# Changing a nanobody against a Nostoc ankyrin repeat protein

The target is an ankyrin repeat domain-containing protein from an unclassified Nostoc, possibly a single domain of it: MKATALHASAYLRHPEVMKILIEYGINIDAQGPYNGYTALHDAVWQHNIEGVRLLVNAGARLDIKSKNGDTPLDIAKKSGRKEIVAMLSG

The starting nanobody, numbered sequentially rather than by an antibody scheme: EVQLVESGGGLVQPGGSLRLSCAASGRTSSIDLMGWFRQAPGQEREFVALILLKSPRTDYSDSAKGRFTISRDNAKNTVYLQMNSLKPEDTGVYFCAAYQIFEEFKEYWGQGTQVTVSS

Structure prediction before any mutation:
């Protein structure tokens, strides 16, 4: 597994950079080597709400599990992020 | 390694204009985009504008649209932010940022330049 710039920009809360990467066709669903996170996991973890919106609108998979078995929705629920829970639930 | 030096900040009346410059030096050929962020005291740093250095693409925050223009001079490795119709809420430290994003992620920041819009 290989982390991408989309992971880094999601983690660092740079939705403006994420938008460019998505438009240029980066692998949205790539999983990083450390914890198996997609960029969507990182965006949820960091409370990057606009990043979550960008990824969902771009068709990011919601069902990918990290090495701990967590989907992005599982992380949102554990962290009490009601806005993000709503965005990921549909 | 990339160094960024901002200039052009200052004190201006509401409705006035300022032009910020950000000169990049060092290993600049790897930089894919540059942009401006700002930070008022007690606030998080917020996005203002970005420009891709190798294609005709700019983006603006909602607060910047229609009033600010980002531009570049690639021969000088410099980007500019033309700020018109300035308001007191535009007050803050303006930071230049540069990013490598396509092969790997790296970000670089300048030290910032103060913009004060005072009635």
């Amino acid at each position: 597994m290989k982390a991408t710039a989309l992971h880094a920009s999601a983690y660092l809360r740079h939705p403006e950079v994420m938008k460019i990467l998505i438009e240029y066709g980066i692998n949205i669903d790539a999983q990083g080597p450390y914890n198996g996170y997609t960029a969507l996991h990182d965006a949820v973890w960091q409370h990057n709400i606009e990043g979550v919106r960008l990824l969902v609108n771009a068709g990011a998979r919601l069902d990918i599990k990290s090495k701990n078995g967590d989907t992005p929705l599982d992380i949102a629920k554990k962290s009490g992020r009601k806005e993000i829970v709503a965005m990921l639930s549909g | 390694e990339v160094q960024l030096v901002e200039s052009g900040g200052g004190l201006v009346q509401p409705g006035g204009s300022l032009r910020l410059s950000c000169a990049a030096s060092g290993r600049t050929s790897s930089i894919d985009l540059m942009g401006w962020f700002r930070q008022a005291p007690g606030q998080e740093r917020e996005f203002v504008a970005l420009i891709l250095l190798k294609s005709p693409r700019t983006d603006y925050s909602d607060s910047a649209k229609g009033r600010f223009t980002i531009s570049r001079d690639n021969a000088k490795n410099t980007v500019y932010l033309q700020m018109n119709s300035l308001k007191p809420e535009d007050t803050g430290v303006y930071f230049c940022a540069a990013y490598q994003i396509f092969e790997e992620f790296k970000e670089y920041w300048g030290q910032g330049t103060q913009v004060t819009v005072s009635s």

All structures, and the effect of every change, are inferred from computer predictions rather than measured.

## CDR2 and CDR3 against the target's helices

What happens when the binder changes S to N at position 55 and F to Y at position 102? In the parent sequence, for now the starting nanobody, S55 hydrogen-bonds to the target's Y24, and F102 rests on its L21 and Y24. This design scores far below the parent, with no reliable binding geometry. The added hydroxyl may suit a greasy site poorly, though either change could be responsible.

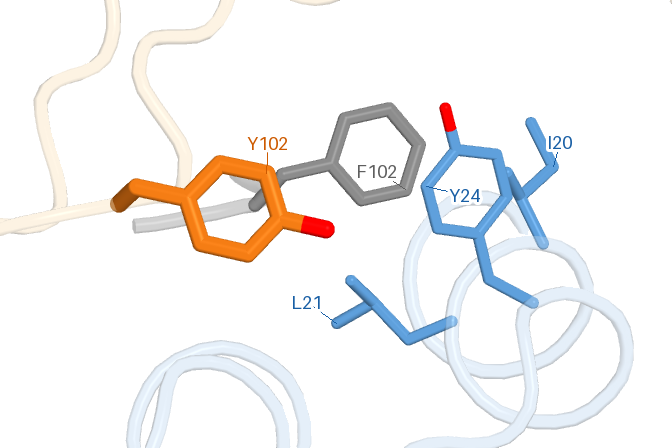
F to Y at position 102 near the target's I20, L21 and Y24, with the old side chain gray, the new one orange and target residues blue. The close-ups each come from a single predicted structure, whose polar contacts are dashed; the description keeps to bonds found in a majority of the models.

How about F to D at position 102 with F to L at position 105? These CDR3 rings cover the target's L21 and Y24, and its A5, A8, S9 and L12, respectively. Binding is predicted to be much worse. D102 only grazes the target's A5, L105 meets its S9 and V17, and the binder's R57 leaves I20. Much hydrophobic cover is probably lost.

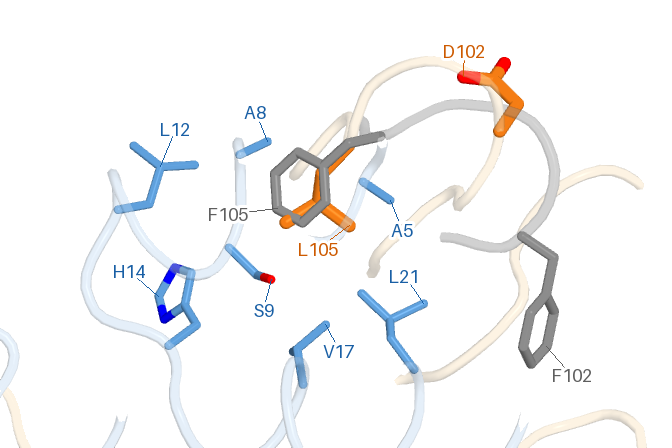
F to D at position 102 and F to L at position 105, with target residues including A5, S9, V17 and L21.

Does the binder gain from D to P at position 59 and F to G at position 102? D59, in CDR2, only brushes the target's K19 and I20, while F102 lies on its L21 and Y24. The pair is expected to hurt badly, and the placement becomes uncertain. Glycine removes the ring, and proline may strain the backbone.

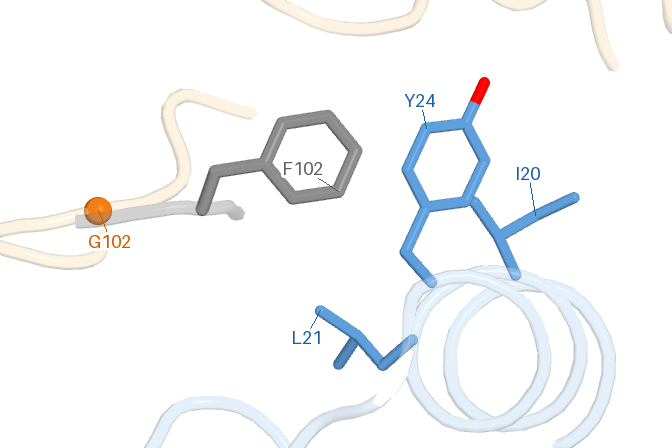
F to G at position 102, overlaid on the parent's pose, with the target's I20, L21 and Y24.

What of D to Y at position 59 with I to F at position 101? D59 hardly reaches the target, whereas I101 sits on its V17 and L21. The design falls far below the parent. Yet Y59 meets the target's I20 and hydrogen-bonds to E23, and F101 spreads over V17, I20, L21 and Y24. The binder's F102 loses L21 and its R57 loses I20, so the new rings may displace useful neighbors.

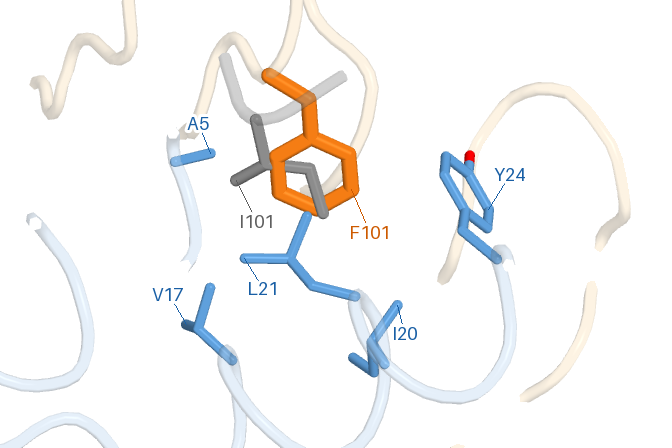
I to F at position 101 among the target's V17, I20, L21 and Y24.

Suppose the changes are I to Y at position 101 and F to A at position 105: what follows? I101 touches the target's V17 and L21, and F105 its A5, A8, S9 and L12. Predicted binding is far worse, with no dependable pose. Tyrosine may crowd one site while alanine leaves the other bare.

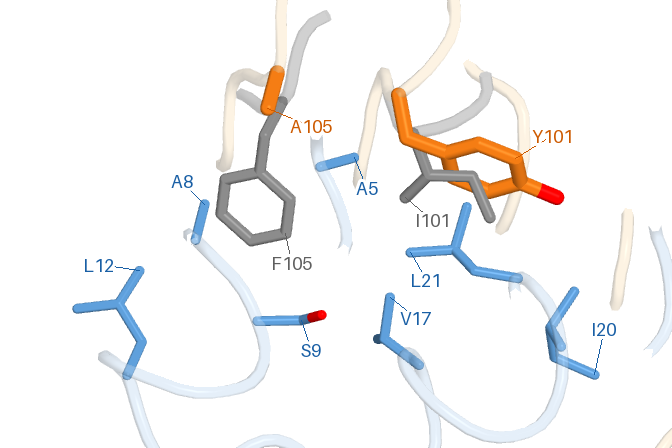
I to Y at position 101 and F to A at position 105, overlaid on the parent's pose, with target residues including A8, L12, V17 and L21.

What do L to A at position 52 and S to R at position 55 do to CDR2? L52 leans on the target's I20 and Y24, and S55 hydrogen-bonds to that tyrosine. Together they score far below the parent, and the complex is poorly defined. Alanine is plausibly too short to cover those hydrophobic residues, but arginine's part cannot be separated.

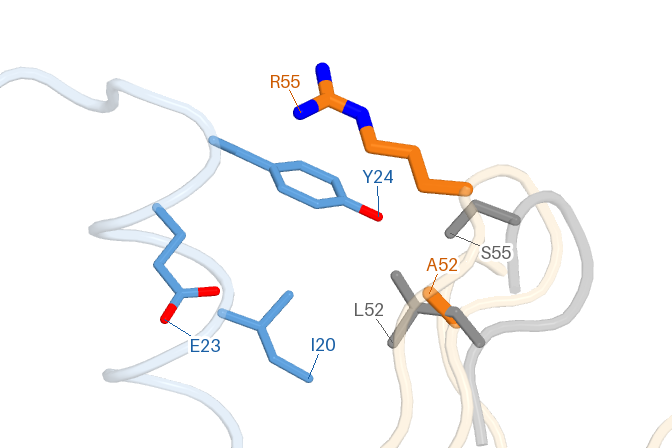
L to A at position 52 and S to R at position 55 beside the target's I20, E23 and Y24.

How does D to Q at position 59 fare with F to I at position 102? D59 skims the target's K19 and I20, and F102 covers its L21 and Y24. A large loss is predicted. Q59 lies against the target's E16 and hydrogen-bonds to its backbone, but I102 holds no lasting contact, and the binder's F105 loses S9. Hydrophobicity without the ring's reach may be insufficient at position 102.

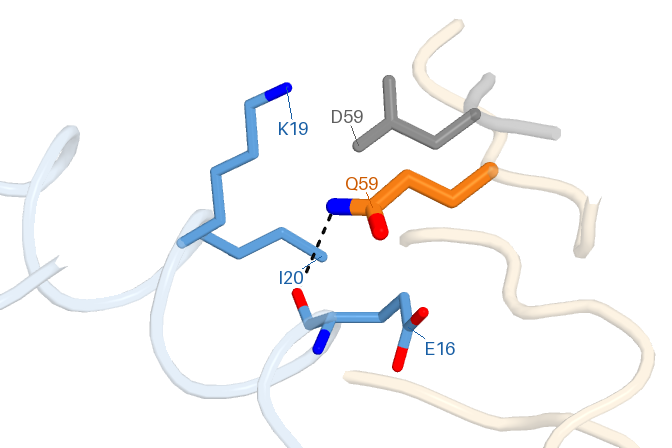
D to Q at position 59 near the target's E16, K19 and I20.

## The surface around the target's V17 and I20

What comes of Q to D at position 100 and I to V at position 101? Q100 has no consistent target contact, and I101 rests on the target's V17 and L21. The design scores far lower and has no trustworthy pose. Valine shortens a contacting side chain, while aspartate could disturb the loop indirectly.

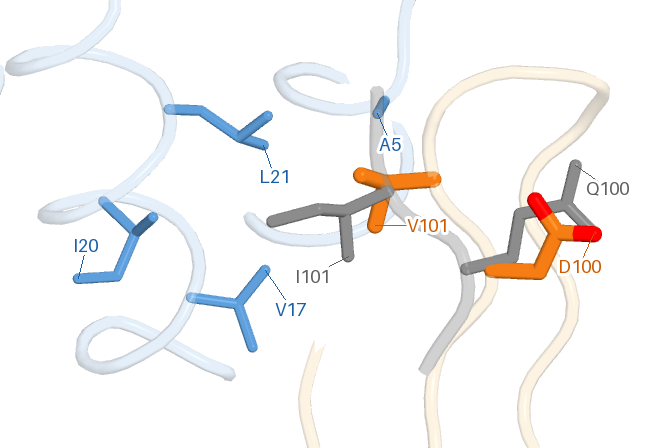
Q to D at position 100 and I to V at position 101, overlaid on the parent's pose, with the target's V17, I20 and L21.

Would D to A at position 59 go well with I to Y at position 101? D59 is at the fringe of the target's K19 and I20, and I101 is against its V17 and L21. The changes are expected to hurt greatly, leaving the binder's position unclear. As with the earlier rings at position 101, bulk is a possible cause.

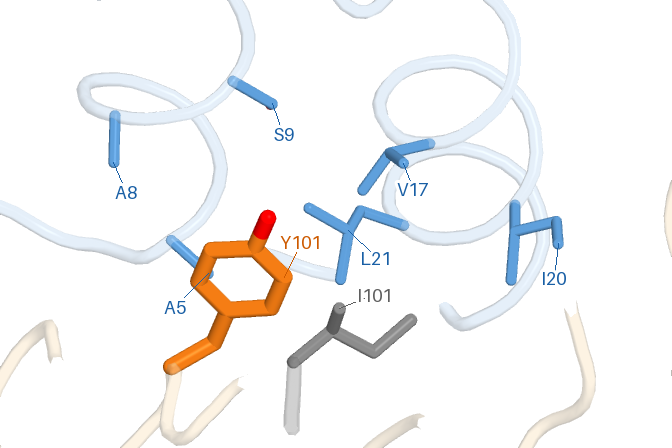
I to Y at position 101 with target residues including V17, I20 and L21.

What about L to F at position 50 and F to W at position 105? L50 touches the target's E16, and F105 lies across its A5, A8, S9 and L12. This design is predicted to bind far worse, without a convincing pose. Both side chains grow, and either could overfill its site.

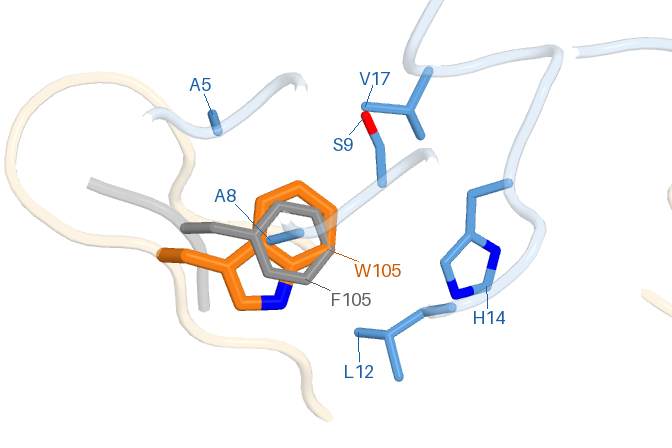
F to W at position 105 with target residues including A5, A8, S9 and L12.

Is there anything to gain from D to Y at position 59 and Y to V at position 99? D59 just reaches the target's K19 and I20, while Y99 presses on its V17. The result is far below the parent, with the geometry unresolved. Losing the ring over V17 may matter, although Y59 has also appeared in another low-scoring pair.

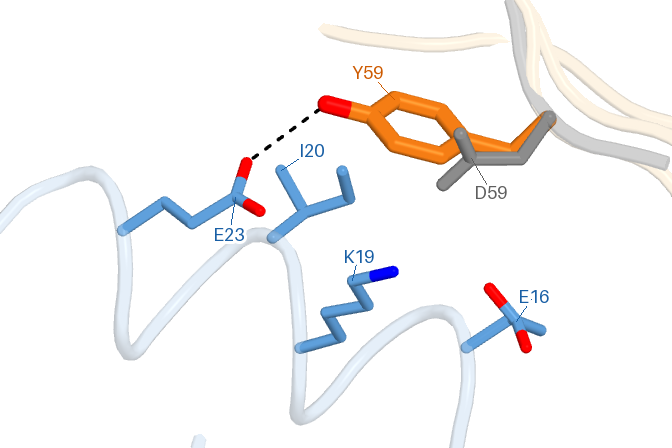
D to Y at position 59 beside the target's E16, K19, I20 and E23.

How do L to I at position 52 and I to V at position 101 compare with the parent? L52 meets the target's I20 and Y24, and I101 its V17 and L21. Predicted binding drops sharply, and no clear pose emerges. Both changes preserve hydrophobicity, which suggests that branching or length matters too.

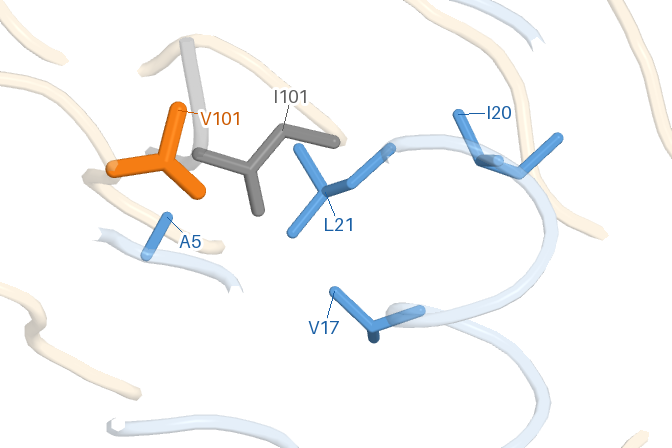
I to V at position 101 near the target's A5, V17, I20 and L21.

## The target's H14 loop and the Y24 edge

What results from L to M at position 52 and E to R at position 107? L52 lies on the target's I20 and Y24, and E107 hydrogen-bonds to its H14. This design scores above the parent and takes its place. M52 keeps both contacts. R107 retains the hydrogen bond, rests against H14 and forms a salt bridge with the target's E16, although the binder's E44 and R57 lose their salt bridges. Reversing the charge near E16 plausibly helps, as might methionine's flexibility.

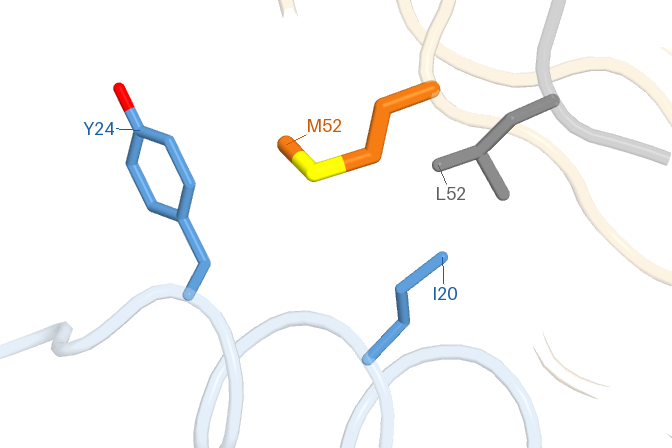
L to M at position 52 against the target's I20 and Y24.

Where do Y to F at position 99 and E to G at position 103 lead? In the new parent, Y99 touches the target's E16 and V17 and hydrogen-bonds to E16, while E103 has no stable contact. Binding is predicted to improve, so both changes are carried forward. F99 lies on the target's H14 and V17, and G103 stays clear. The binder's E44 and R57 regain their salt bridges to R13 and E23, while R107 now meets L12 and H14 without its bridge to E16. The ring may settle better without its hydroxyl, or glycine may relax the loop.

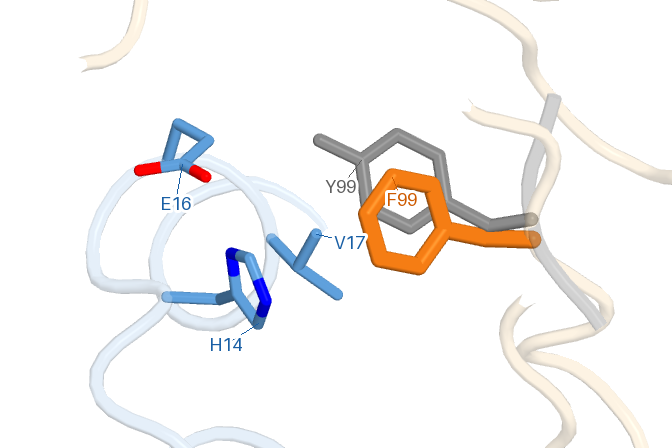
Y to F at position 99 with the target's H14, E16 and V17.

What if the changes are F to L at position 99 and R to K at position 107? F99 covers the target's H14 and V17, and R107 touches its L12 and H14, hydrogen-bonding to the latter. The design lands far below the parent, with no assured placement. Since the charge is preserved, the flat ring or arginine's flat guanidinium group may be what is missed.

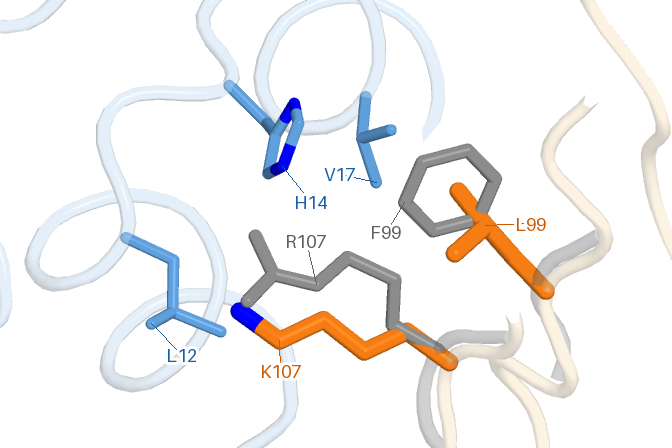
F to L at position 99 and R to K at position 107, overlaid on the parent's pose, with the target's L12, H14 and V17.

How does the binder respond to I to V at position 101 and R to Q at position 107? I101 contacts the target's V17 and L21, and R107 its L12 and H14. The pair is expected to hurt, though less severely than the previous one. V101 keeps only L21, and Q107 only the hydrogen bond to H14. The shorter side chains probably cover too little surface.

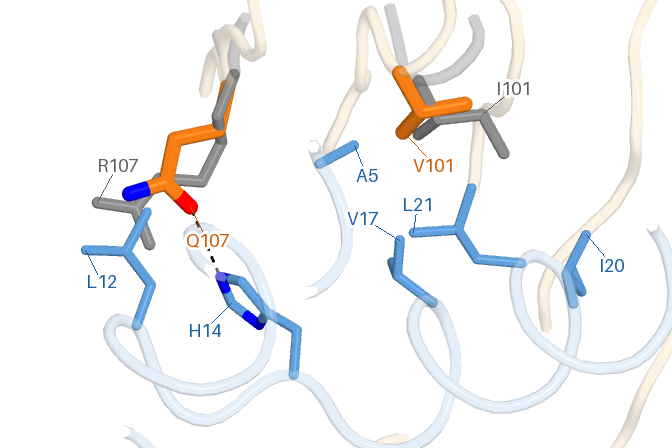
I to V at position 101 and R to Q at position 107, with target residues including L12, H14, V17 and L21.

What is the effect of S to R at position 55 with K to Y at position 106? S55 now only grazes the target's Y24, and K106 has no persistent contact. The design is predicted to bind better and becomes the parent sequence. R55 lies against Y24, the binder's I101 also reaches I20, and Y106 stays off the target. Arginine may suit the aromatic face, which would point to L to A at position 52 as the earlier problem, but neither change is tested alone.

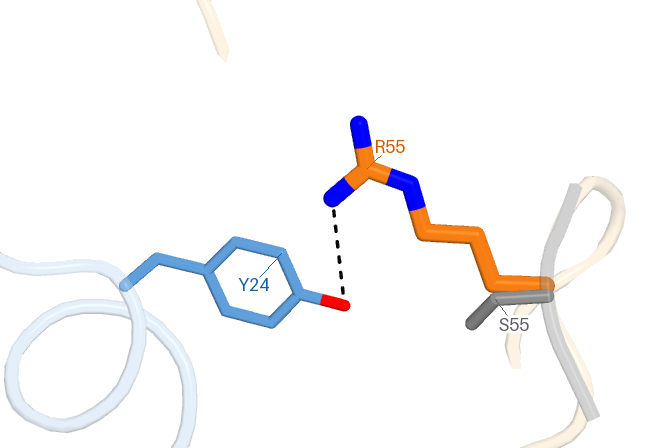
S to R at position 55 beside the target's Y24.

And L to Y at position 33 with I to V at position 101? L33, in CDR1, lightly touches the target's I20, while I101 spans its V17, I20 and L21. The design scores far below the parent, and its pose is doubtful. Tyrosine may crowd the interface while valine underfills it.

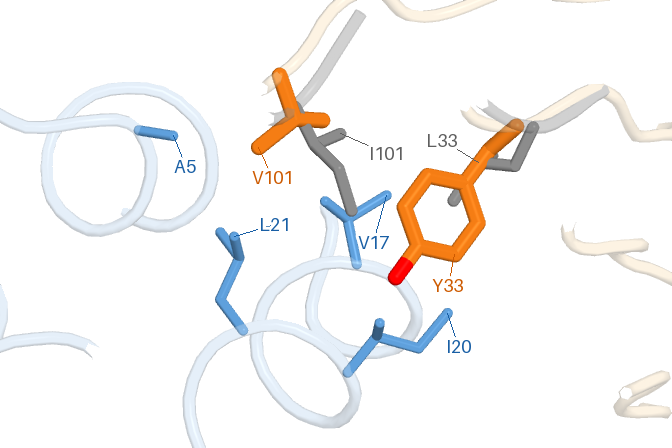
L to Y at position 33 and I to V at position 101, overlaid on the parent's pose, with the target's V17, I20 and L21.

What happens with Y to K at position 106 and R to L at position 107? Y106 makes no regular target contact, while R107 rests on the target's L12 and H14 and hydrogen-bonds to H14. Much worse binding is predicted, with no settled pose. Earlier parents tolerate K106, so the likelier cause is leucine, whose side chain cannot hydrogen-bond.

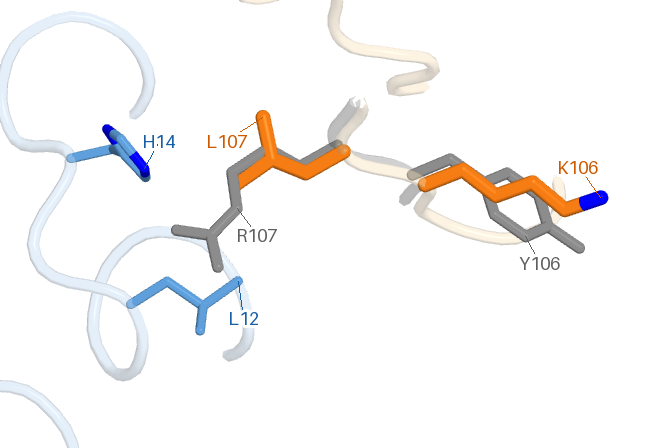
Y to K at position 106 and R to L at position 107, overlaid on the parent's pose, with the target's L12 and H14.

## The whole interface

The best design carries M52, R55, F99, G103, Y106 and R107. It scores far above the starting nanobody and has a confidently predicted interface.

Its sequence is: EVQLVESGGGLVQPGGSLRLSCAASGRTSSIDLMGWFRQAPGQEREFVALIMLKRPRTDYSDSAKGRFTISRDNAKNTVYLQMNSLKPEDTGVYFCAAFQIFGEFYRYWGQGTQVTVSS

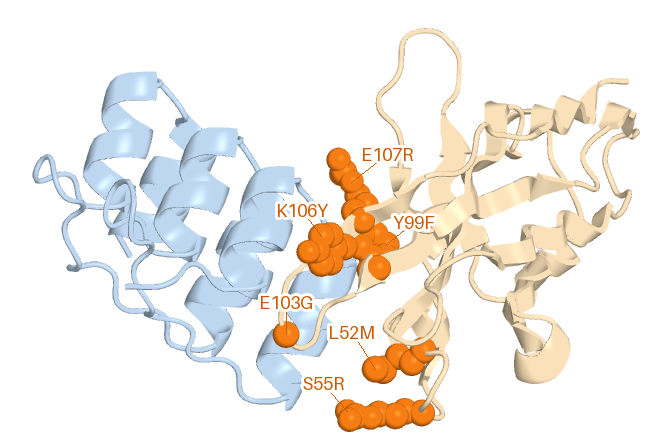
The final complex, with the target pale blue, the binder pale orange and side chains that differ from the start as orange spheres.

The predictions favor closely fitted hydrophobic side chains over the target's helices. In the binder, that means F105 on the target's A5, A8, S9 and L12, I101 on V17, I20 and L21, and F102 on L21 and Y24. From CDR2, L50 covers E16 and I20, a flexible M52 covers I20 and Y24, and R55 adds a long side chain against Y24.

Around the target's H14, they favor a ring at binder position 99 and an arginine at 107 that both packs and hydrogen-bonds. The binder's framework residues F37, F47 and W109 surround the target's H14 and E16. Salt bridges join binder E44 to target R13 and binder R57 to target E23, although R57 also sits near the like-charged K19.

The predictions argue against replacing F102 or F105, enlarging or shortening I101, removing the ring at 99, or trading R107 for lysine, glutamine or leucine. No design with a change at position 59 improves, even when it adds contacts. Because every change comes paired with another, these preferences remain inferences about the individual positions.